# Shaping a nanobody against ATP phosphoribosyltransferase

Our target is ATP phosphoribosyltransferase, the enzyme that begins histidine biosynthesis, or possibly just one domain of it.

Here is the target sequence: MKIVDIITESSTKLIANKKSWAEPDKRNDIQEIKTLLLAVIEARGKVLIDLNVHEKNLDAVIEALPAMKKPTVSKLYKSDYYAVETVISKNNINILIPKLKAMGAEDILELDISKIVH

And here is the starting binder, a 121-residue nanobody: QVQLQESGGGLVQAGGSLRLSCAASGRSLAKADLGWYRQAPGKERELVATITPSGTQAYADSVRGRFTIARDNAKNTVYLQMNSLNPEDTAVYYCNAEEYEEEIGDSYFYWGQGTQVTVSS

Co-folded model of the target and the binder:
């Protein structure tokens, strides 16, 4: 048996038969399964945040977000408001939401994510 | 790794002022979001004030106009100036730092031990 990847920090591992790993079609199938399993695990600790914010507060709200990833920012139709979407960790979400609200964020949604594929 | 230590709490008469300080050791807070939170007996912890690395400030409605958050990166310290205190401000005040870590794609949160502020009528 060959360790293909470490799926989590626990002792849980994805394993494959050495013969199957050596066959190109079977390796591709195993790698597709790995991709989907890692996507579920990647999503478990994360949520999608969706909020509205007036342009005067946009830079402050973006700076307050914990991610280095650039959020999706979309201007609302015929409005000075923007929609901001980004994926963030569930860790301390109860601290983040009040901070975003204090920075001017409105209509803050916390959405579950089923899978994240990078 | 990071240790946050609050100081400056105490007993003060209504209408009075206090200045809280929170000093960090272990690493620089210059790139961290810094904040003050408070918890009164029988209540949930609530945001009081926060300040970004660029210096943008935000306040809870209940303290806006009376409290001022400031950071001094050279001293690795964040402050809360509290003016026009009233008995409803009585709580344990906690310093908080949130720092994004690129290697994990997530933030670390650090908390102080808290300092008691008591406002007598």
């Amino acid at each position: 048996m060959k360790i293909v990847d470490i799926i989590t920090e626990s002792s849980t591992k994805l394993i494959a038969n050495k013969k199957s790993w050596a066959e190109p079609d079977k390796r591709n199938d195993i790698q597709e399964i790995k991709t989907l399993l890692l996507a579920v695990i990647e999503a478990r600790g994360k949520v999608l945040i969706d909020l509205n914010v007036h342009e005067k507060n946009l830079d402050a709200v973006i700076e307050a977000l914990p991610a280095m990833k650039k959020p999706t920012v979309s201007k609302l139709y015929k409005s000075d408001y923007y929609a901001v979407e980004t994926v963030i960790s569930k860790n301390n979400i109860n601290i983040l939401i009040p901070k975003l609200k204090a920075m001017g964020a409105e209509d803050i949604l916390e959405l579950d994510i089923s899978k994240i594929v990078h | 790794q990071v240790q946050l230590q609050e100081s400056g709490g105490g007993l003060v008469q209504a209408g009075g002022s206090l200045r809280l300080s929170c000093a960090a050791s272990g690493r620089s807070l210059a790139k961290a979001d810094l904040g003050w939170y408070r918890q009164a007996p029988g209540k949930e912890r609530e945001l009081v004030a926060t300040i970004t690395p660029s210096g943008t400030q935000a306040y809870a409605d209940s303290v806006r106009g009376r409290f001022t958050i400031a950071r001094d990166n050279a001293k690795n310290t964040v402050y809360l100036q509290m003016n026009s205190l009233n008995p409803e401000d009585t709580a344990v005040y906690y310093c908080n730092a949130e720092e994004y870590e690129e290697e994990i794609g997530d933030s670390y949160f650090y908390w102080g031990q808290g300092t008691q502020v008591t406002v007598s009528s």

The site we'll look at spans helical stretches around target residues 59–64 and 95–103, with neighbouring loops and strands. Numbering runs sequentially along each chain, without an antibody scheme.

All the structures and outcomes here come from computation, not experiment. Each step makes substitutions in the parent, the best design so far. We begin with a parent that the model cannot place reliably on the target.

## Step 1: T50K/S107R

Against the target, the T50K/S107R variant is predicted to perform worse than the parent. It adds positive charge to CDR2 and CDR3, but neither design docks convincingly, so contacts offer no explanation.

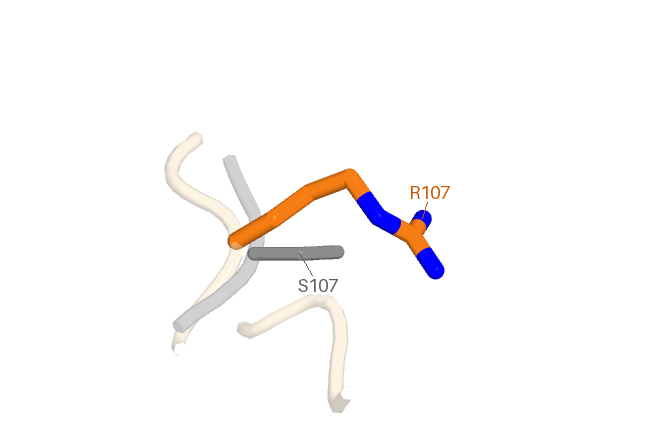
S107R, with the old binder laid onto the new pose, the old side chain gray and the new one orange; target residues, blue in these close-ups, are too distant to appear. In every panel, a dashed line is a polar contact in that particular model; only those that persist from model to model count as bonds in the text.

## Step 2: Y100F/S107T/F109Y

From what the model says, Y100F/S107T/F109Y likely diminishes binding. These are conservative CDR3 changes: a hydroxyl removed, a methyl added, a hydroxyl added. The pose remains uncertain, and we keep the parent.

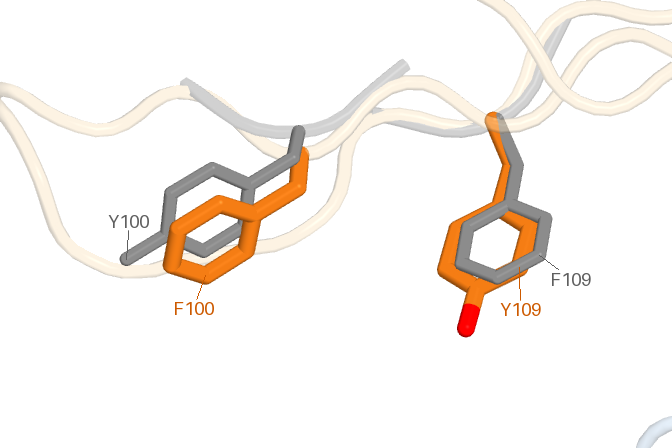
Y100F and F109Y, with the old binder laid onto the new pose and no target residue near enough to draw.

## Step 3: T56Y

For T56Y, predicted affinity is compromised. A large aromatic replaces a small CDR2 side chain, but without a dependable pose we cannot say what it meets.

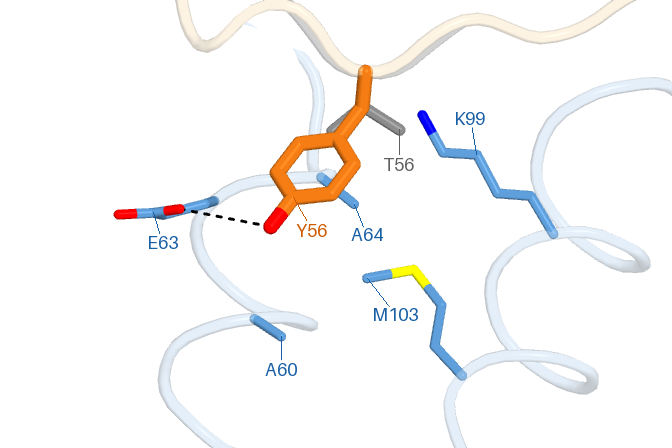
T56Y near target A60, E63, A64, K99 and M103, with the old binder laid onto the new pose.

## Step 4: D33E/Y59E/E102Q

In the D33E/Y59E/E102Q variant, the binder's modelled hold on the target is weaker. We lengthen an acid in CDR1, add one in CDR2 and neutralize one in CDR3, and still no clear interface emerges.

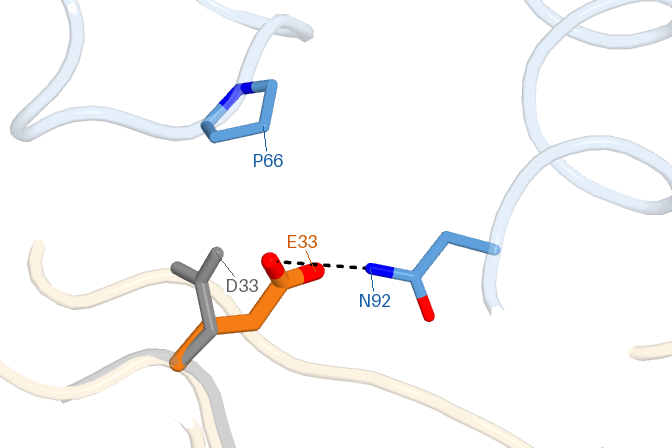
D33E near target P66 and N92, with the old binder laid onto the new pose.

## Step 5: S107Y

The S107Y variant is predicted to do worse than the parent. Tyrosine offers CDR3 more surface for packing, yet the model finds no settled place for it.

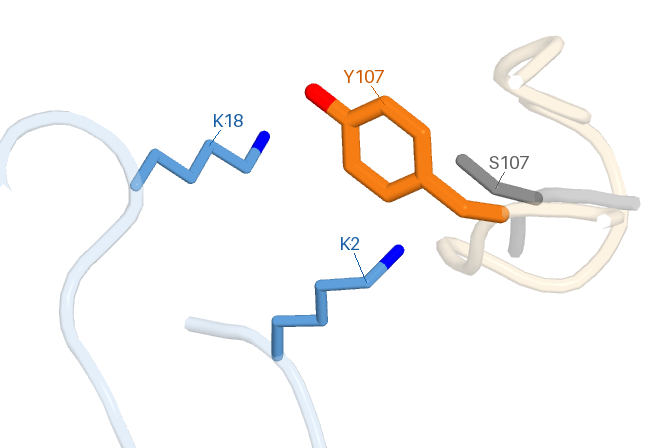
S107Y near target K2 and K18, with the old binder laid onto the new pose.

## Step 6: A58M/Y59M/F109L

The model suggests that A58M/Y59M/F109L reduces binding. Flexible methionines enter CDR2 and an aromatic ring leaves CDR3. Docking stays unresolved, so the cause is unclear.

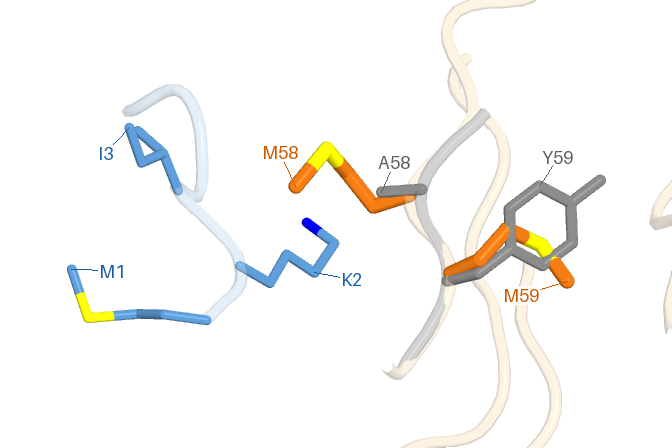
A58M and Y59M near target M1, K2 and I3, with the old binder laid onto the new pose.

## Step 7: Y59P/S107M

With Y59P/S107M, computed affinity falls. Proline restricts the CDR2 backbone and methionine makes CDR3 greasier, but we have no trustworthy contacts to implicate either.

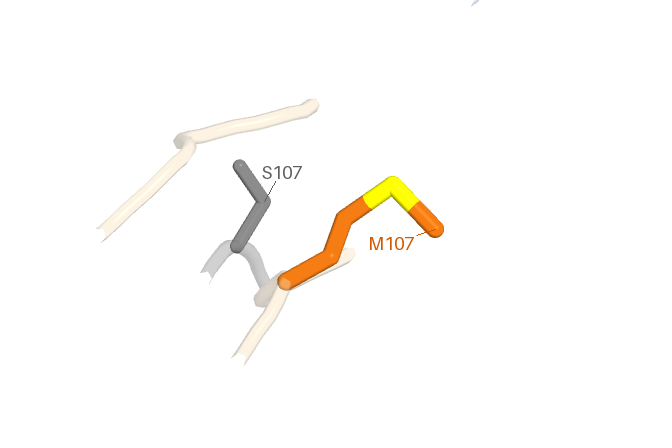
S107M, with the old binder laid onto the new pose and no target residue within drawing range.

## Step 8: P53G/E102D/F109L

In the P53G/E102D/F109L variant, the predicted hold is about the same. Glycine loosens CDR2 and two CDR3 side chains shrink, without settling the pose. The starting design remains our parent.

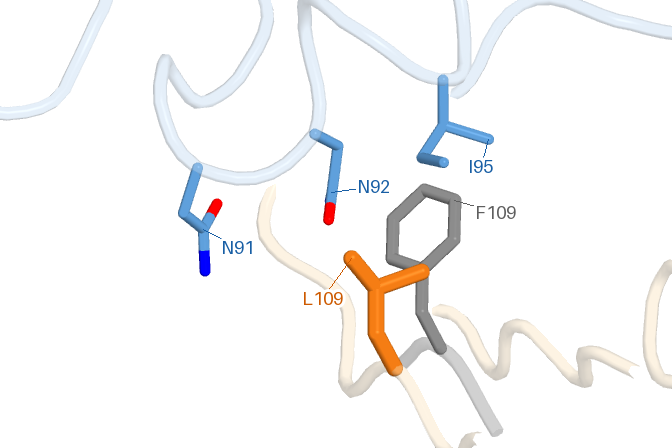
F109L with target N91, N92 and I95.

## Step 9: D33S

Against the target, D33S is predicted to perform better than the parent, and we carry it forward. Now we have a pose to read. S33, in CDR1, only grazes target K99, while the binder's E98 forms a salt bridge with that lysine and its F109 rests against target N92 and I95.

Why would so faint a contact help? Perhaps the benefit lies in removing the aspartate. Target E63 is nearby, and an acid at binder position 33 may be repelled or costly to bury.

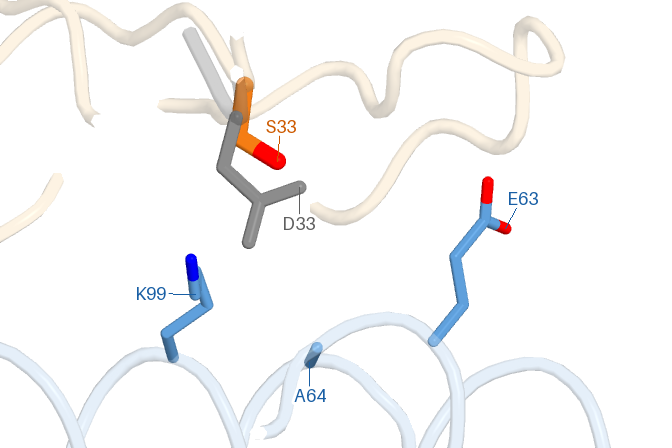
D33S with target E63, A64 and K99.

## Step 10: S33I/E98D/F109Y

From what the model says, S33I/E98D/F109Y likely enhances binding, so this becomes the parent. Position 33 trades its brush with target K99 for packing against target A64, a natural partner for isoleucine. In CDR3, the shorter D98 keeps the salt bridge to K99, and Y109 keeps the contacts with N92 and I95.

The new hydrophobic contact is a tempting explanation, but three substitutions arrive together and we cannot divide the credit.

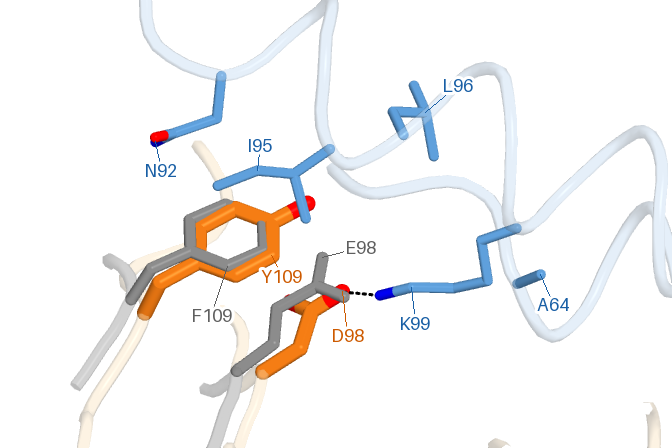
F109Y and E98D with target A64, N92, I95, L96 and K99.

## Step 11: T56Y

This time, predicted affinity for T56Y is improved, and we keep it. Threonine reaches only target A60, whereas tyrosine spreads across D59, A60, E63 and M103. The broader coverage apparently outweighs the packing lost between binder T52 and target M103, and between binder S107 and target P66.

Notice that this same substitution fares worse in step 3. The ring seems to help only once the rest of the binder holds it against the helix.

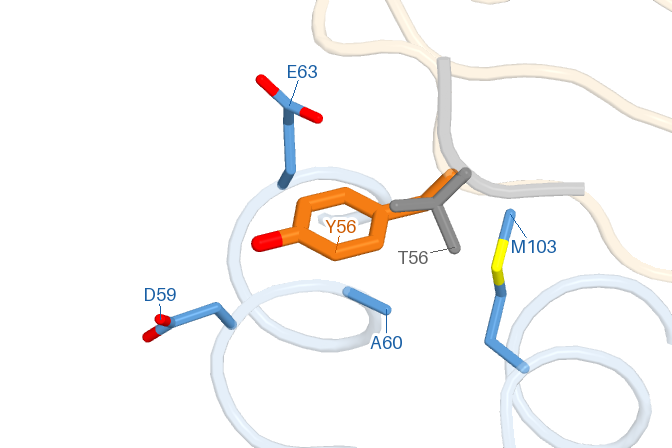
T56Y with target D59, A60, E63 and M103.

## Step 12: N96R/G105S/S107R

In the N96R/G105S/S107R variant, the modelled hold is far weaker, and the pose becomes unreliable. In the parent's CDR3, N96 lightly touches target K99, S107 skims target P66, and G105 has no lasting contact. Arginine at 96 could crowd and repel the lysine, and losing glycine could restrict the loop, but neither idea is tested alone.

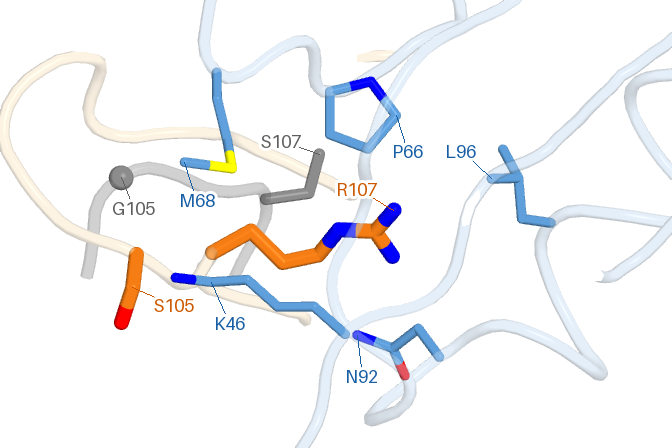
S107R and G105S with target K46, P66, M68, N92 and L96.

## Step 13: D98R/Y100N/Y109W

The D98R/Y100N/Y109W variant is predicted to perform far worse than the parent, with no dependable docking. Look at what changes in CDR3. The acid paired with target K99 turns positive, the ring lying on target A67 and M68 disappears, and the ring against N92 and I95 grows. Charge reversal is an obvious suspect, though any of these could contribute.

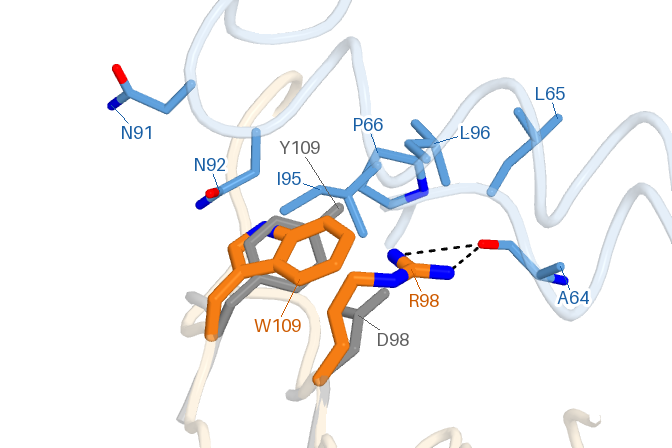
Y109W and D98R with target A64, L65, P66, N91, N92, I95 and L96.

## Step 14: Y100F/E102R

According to the model, Y100F/E102R likely strengthens binding, and it becomes our parent. The ring at binder position 100 moves from target A67 and M68 onto E63, A64, L65 and P66. The binder's E102 has no persistent partner, but R102 hydrogen-bonds to the backbone of target L65 and A67.

That makes chemical sense, since arginine can donate to exposed carbonyls and glutamate cannot. Elsewhere, binder T52 regains target M103, and binder G105 makes a backbone-to-backbone hydrogen bond with target S89. The two substitutions may cooperate; we never see either alone.

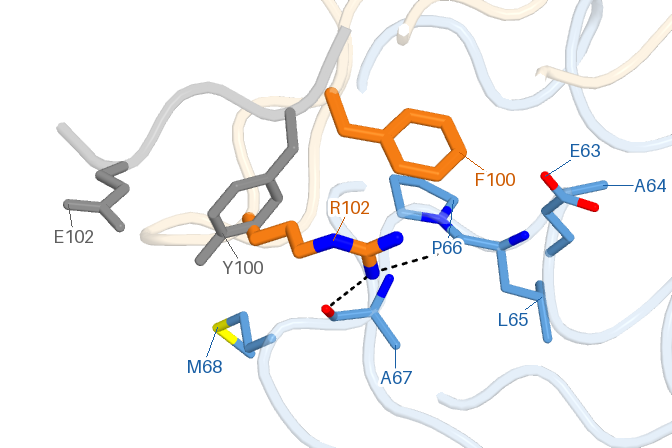
Y100F and E102R with target E63, A64, L65, P66, A67 and M68.

## Step 15: Y56R/R102W/I104F

For Y56R/R102W/I104F, predicted affinity is severely compromised, and the model no longer places the binder reliably. We give up the ring on target D59 and A60, along with the arginine that bonds to the target's loop. We also enlarge binder I104, which only brushes target K46, M68 and S89. Lost contacts and added bulk are both plausible causes.

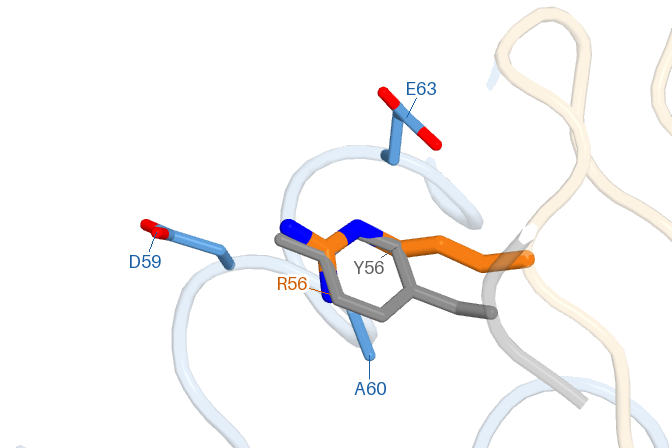
Y56R with target D59, A60 and E63.

## Step 16: A58W/R102V

With A58W/R102V, the binder's computed hold is far weaker, and again the pose is uncertain. The small A58 in CDR2 sits against target A102 and M103, where tryptophan may not fit. Valine's side chain cannot replace the hydrogen bonds of binder R102. Both variants that remove this arginine fare badly, although each carries other changes.

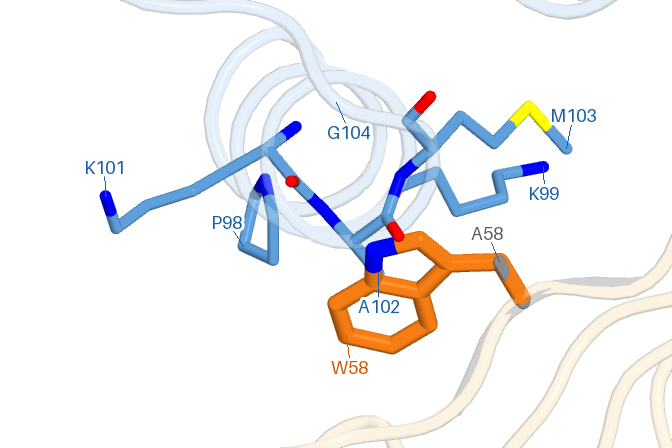
A58W near target P98, K99, K101, A102, M103 and G104, with the variant laid onto the earlier design's pose.

## Step 17: Y56S/Y59R/D106V

Against the target, Y56S/Y59R/D106V is predicted to do worse than the parent, though it still docks. S56 keeps target A60 but loses D59, and R59 gives up the tyrosine's faint touch on target A102. In CDR3, D106 lies against target S89 and hydrogen-bonds to S89 and N91; valine merely grazes N91.

Meanwhile, binder F100 slides from target A64 and L65 toward A67 and M68, binder R102 gains M68, and binder T52 loses M103. The new packing seemingly cannot repay these losses.

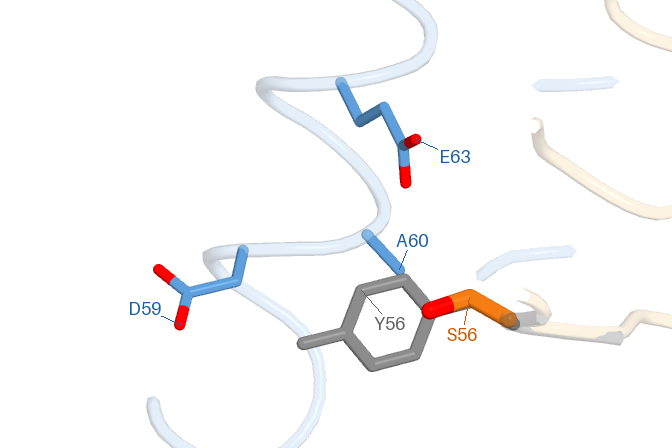
Y56S with target D59, A60 and E63.

## The design with D33I/T56Y/E98D/Y100F/E102R/F109Y

Our best design is the one from step 14. It is predicted to bind far better than the start, with moderate confidence in its interface.

Here is its sequence: QVQLQESGGGLVQAGGSLRLSCAASGRSLAKAILGWYRQAPGKERELVATITPSGYQAYADSVRGRFTIARDNAKNTVYLQMNSLNPEDTAVYYCNADEFEREIGDSYYYWGQGTQVTVSS

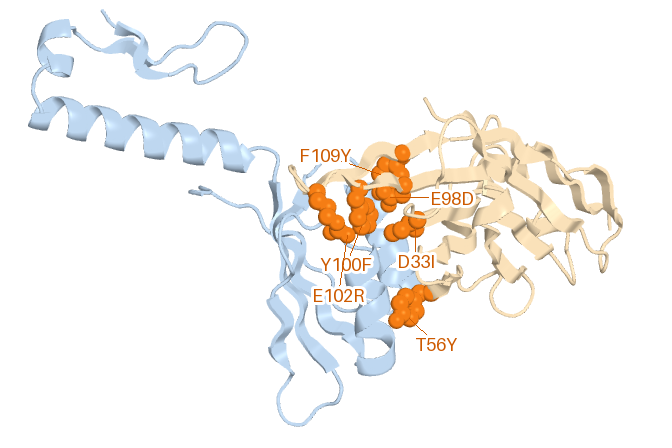
The whole final complex, with the target pale blue, the binder pale orange and side chains that differ from the start as orange spheres.

So what does this target want? Along the helix bearing target D59 to A64, the predictions favor an uncharged residue at binder position 33, with isoleucine meeting A64, and an aromatic at 56. Those two positions have support from single substitutions, D33S and T56Y. The binder's T52 and S54 supply hydrogen bonds to target E63, with P53 alongside.

At the other helix, they favor an acid at binder 98 for target K99, which binder L47 and T50 also flank. A small residue at 58 fits against target A102 and M103, and phenylalanine or tyrosine at 109 covers N92 and I95. Toward the loops, they favor binder F100 over target E63 to P66, R102 bonding to the backbone of L65 and A67, and G105 and D106 engaging S89 and, through the aspartate, N91.

The predictions argue against an acid at binder 33 and, more tentatively because the changes come in groups, against positive charge facing target K99, bulk at binder 58, and hydrophobic replacements for binder R102 or D106. Above all, they favor securing a consistent pose before judging added surface.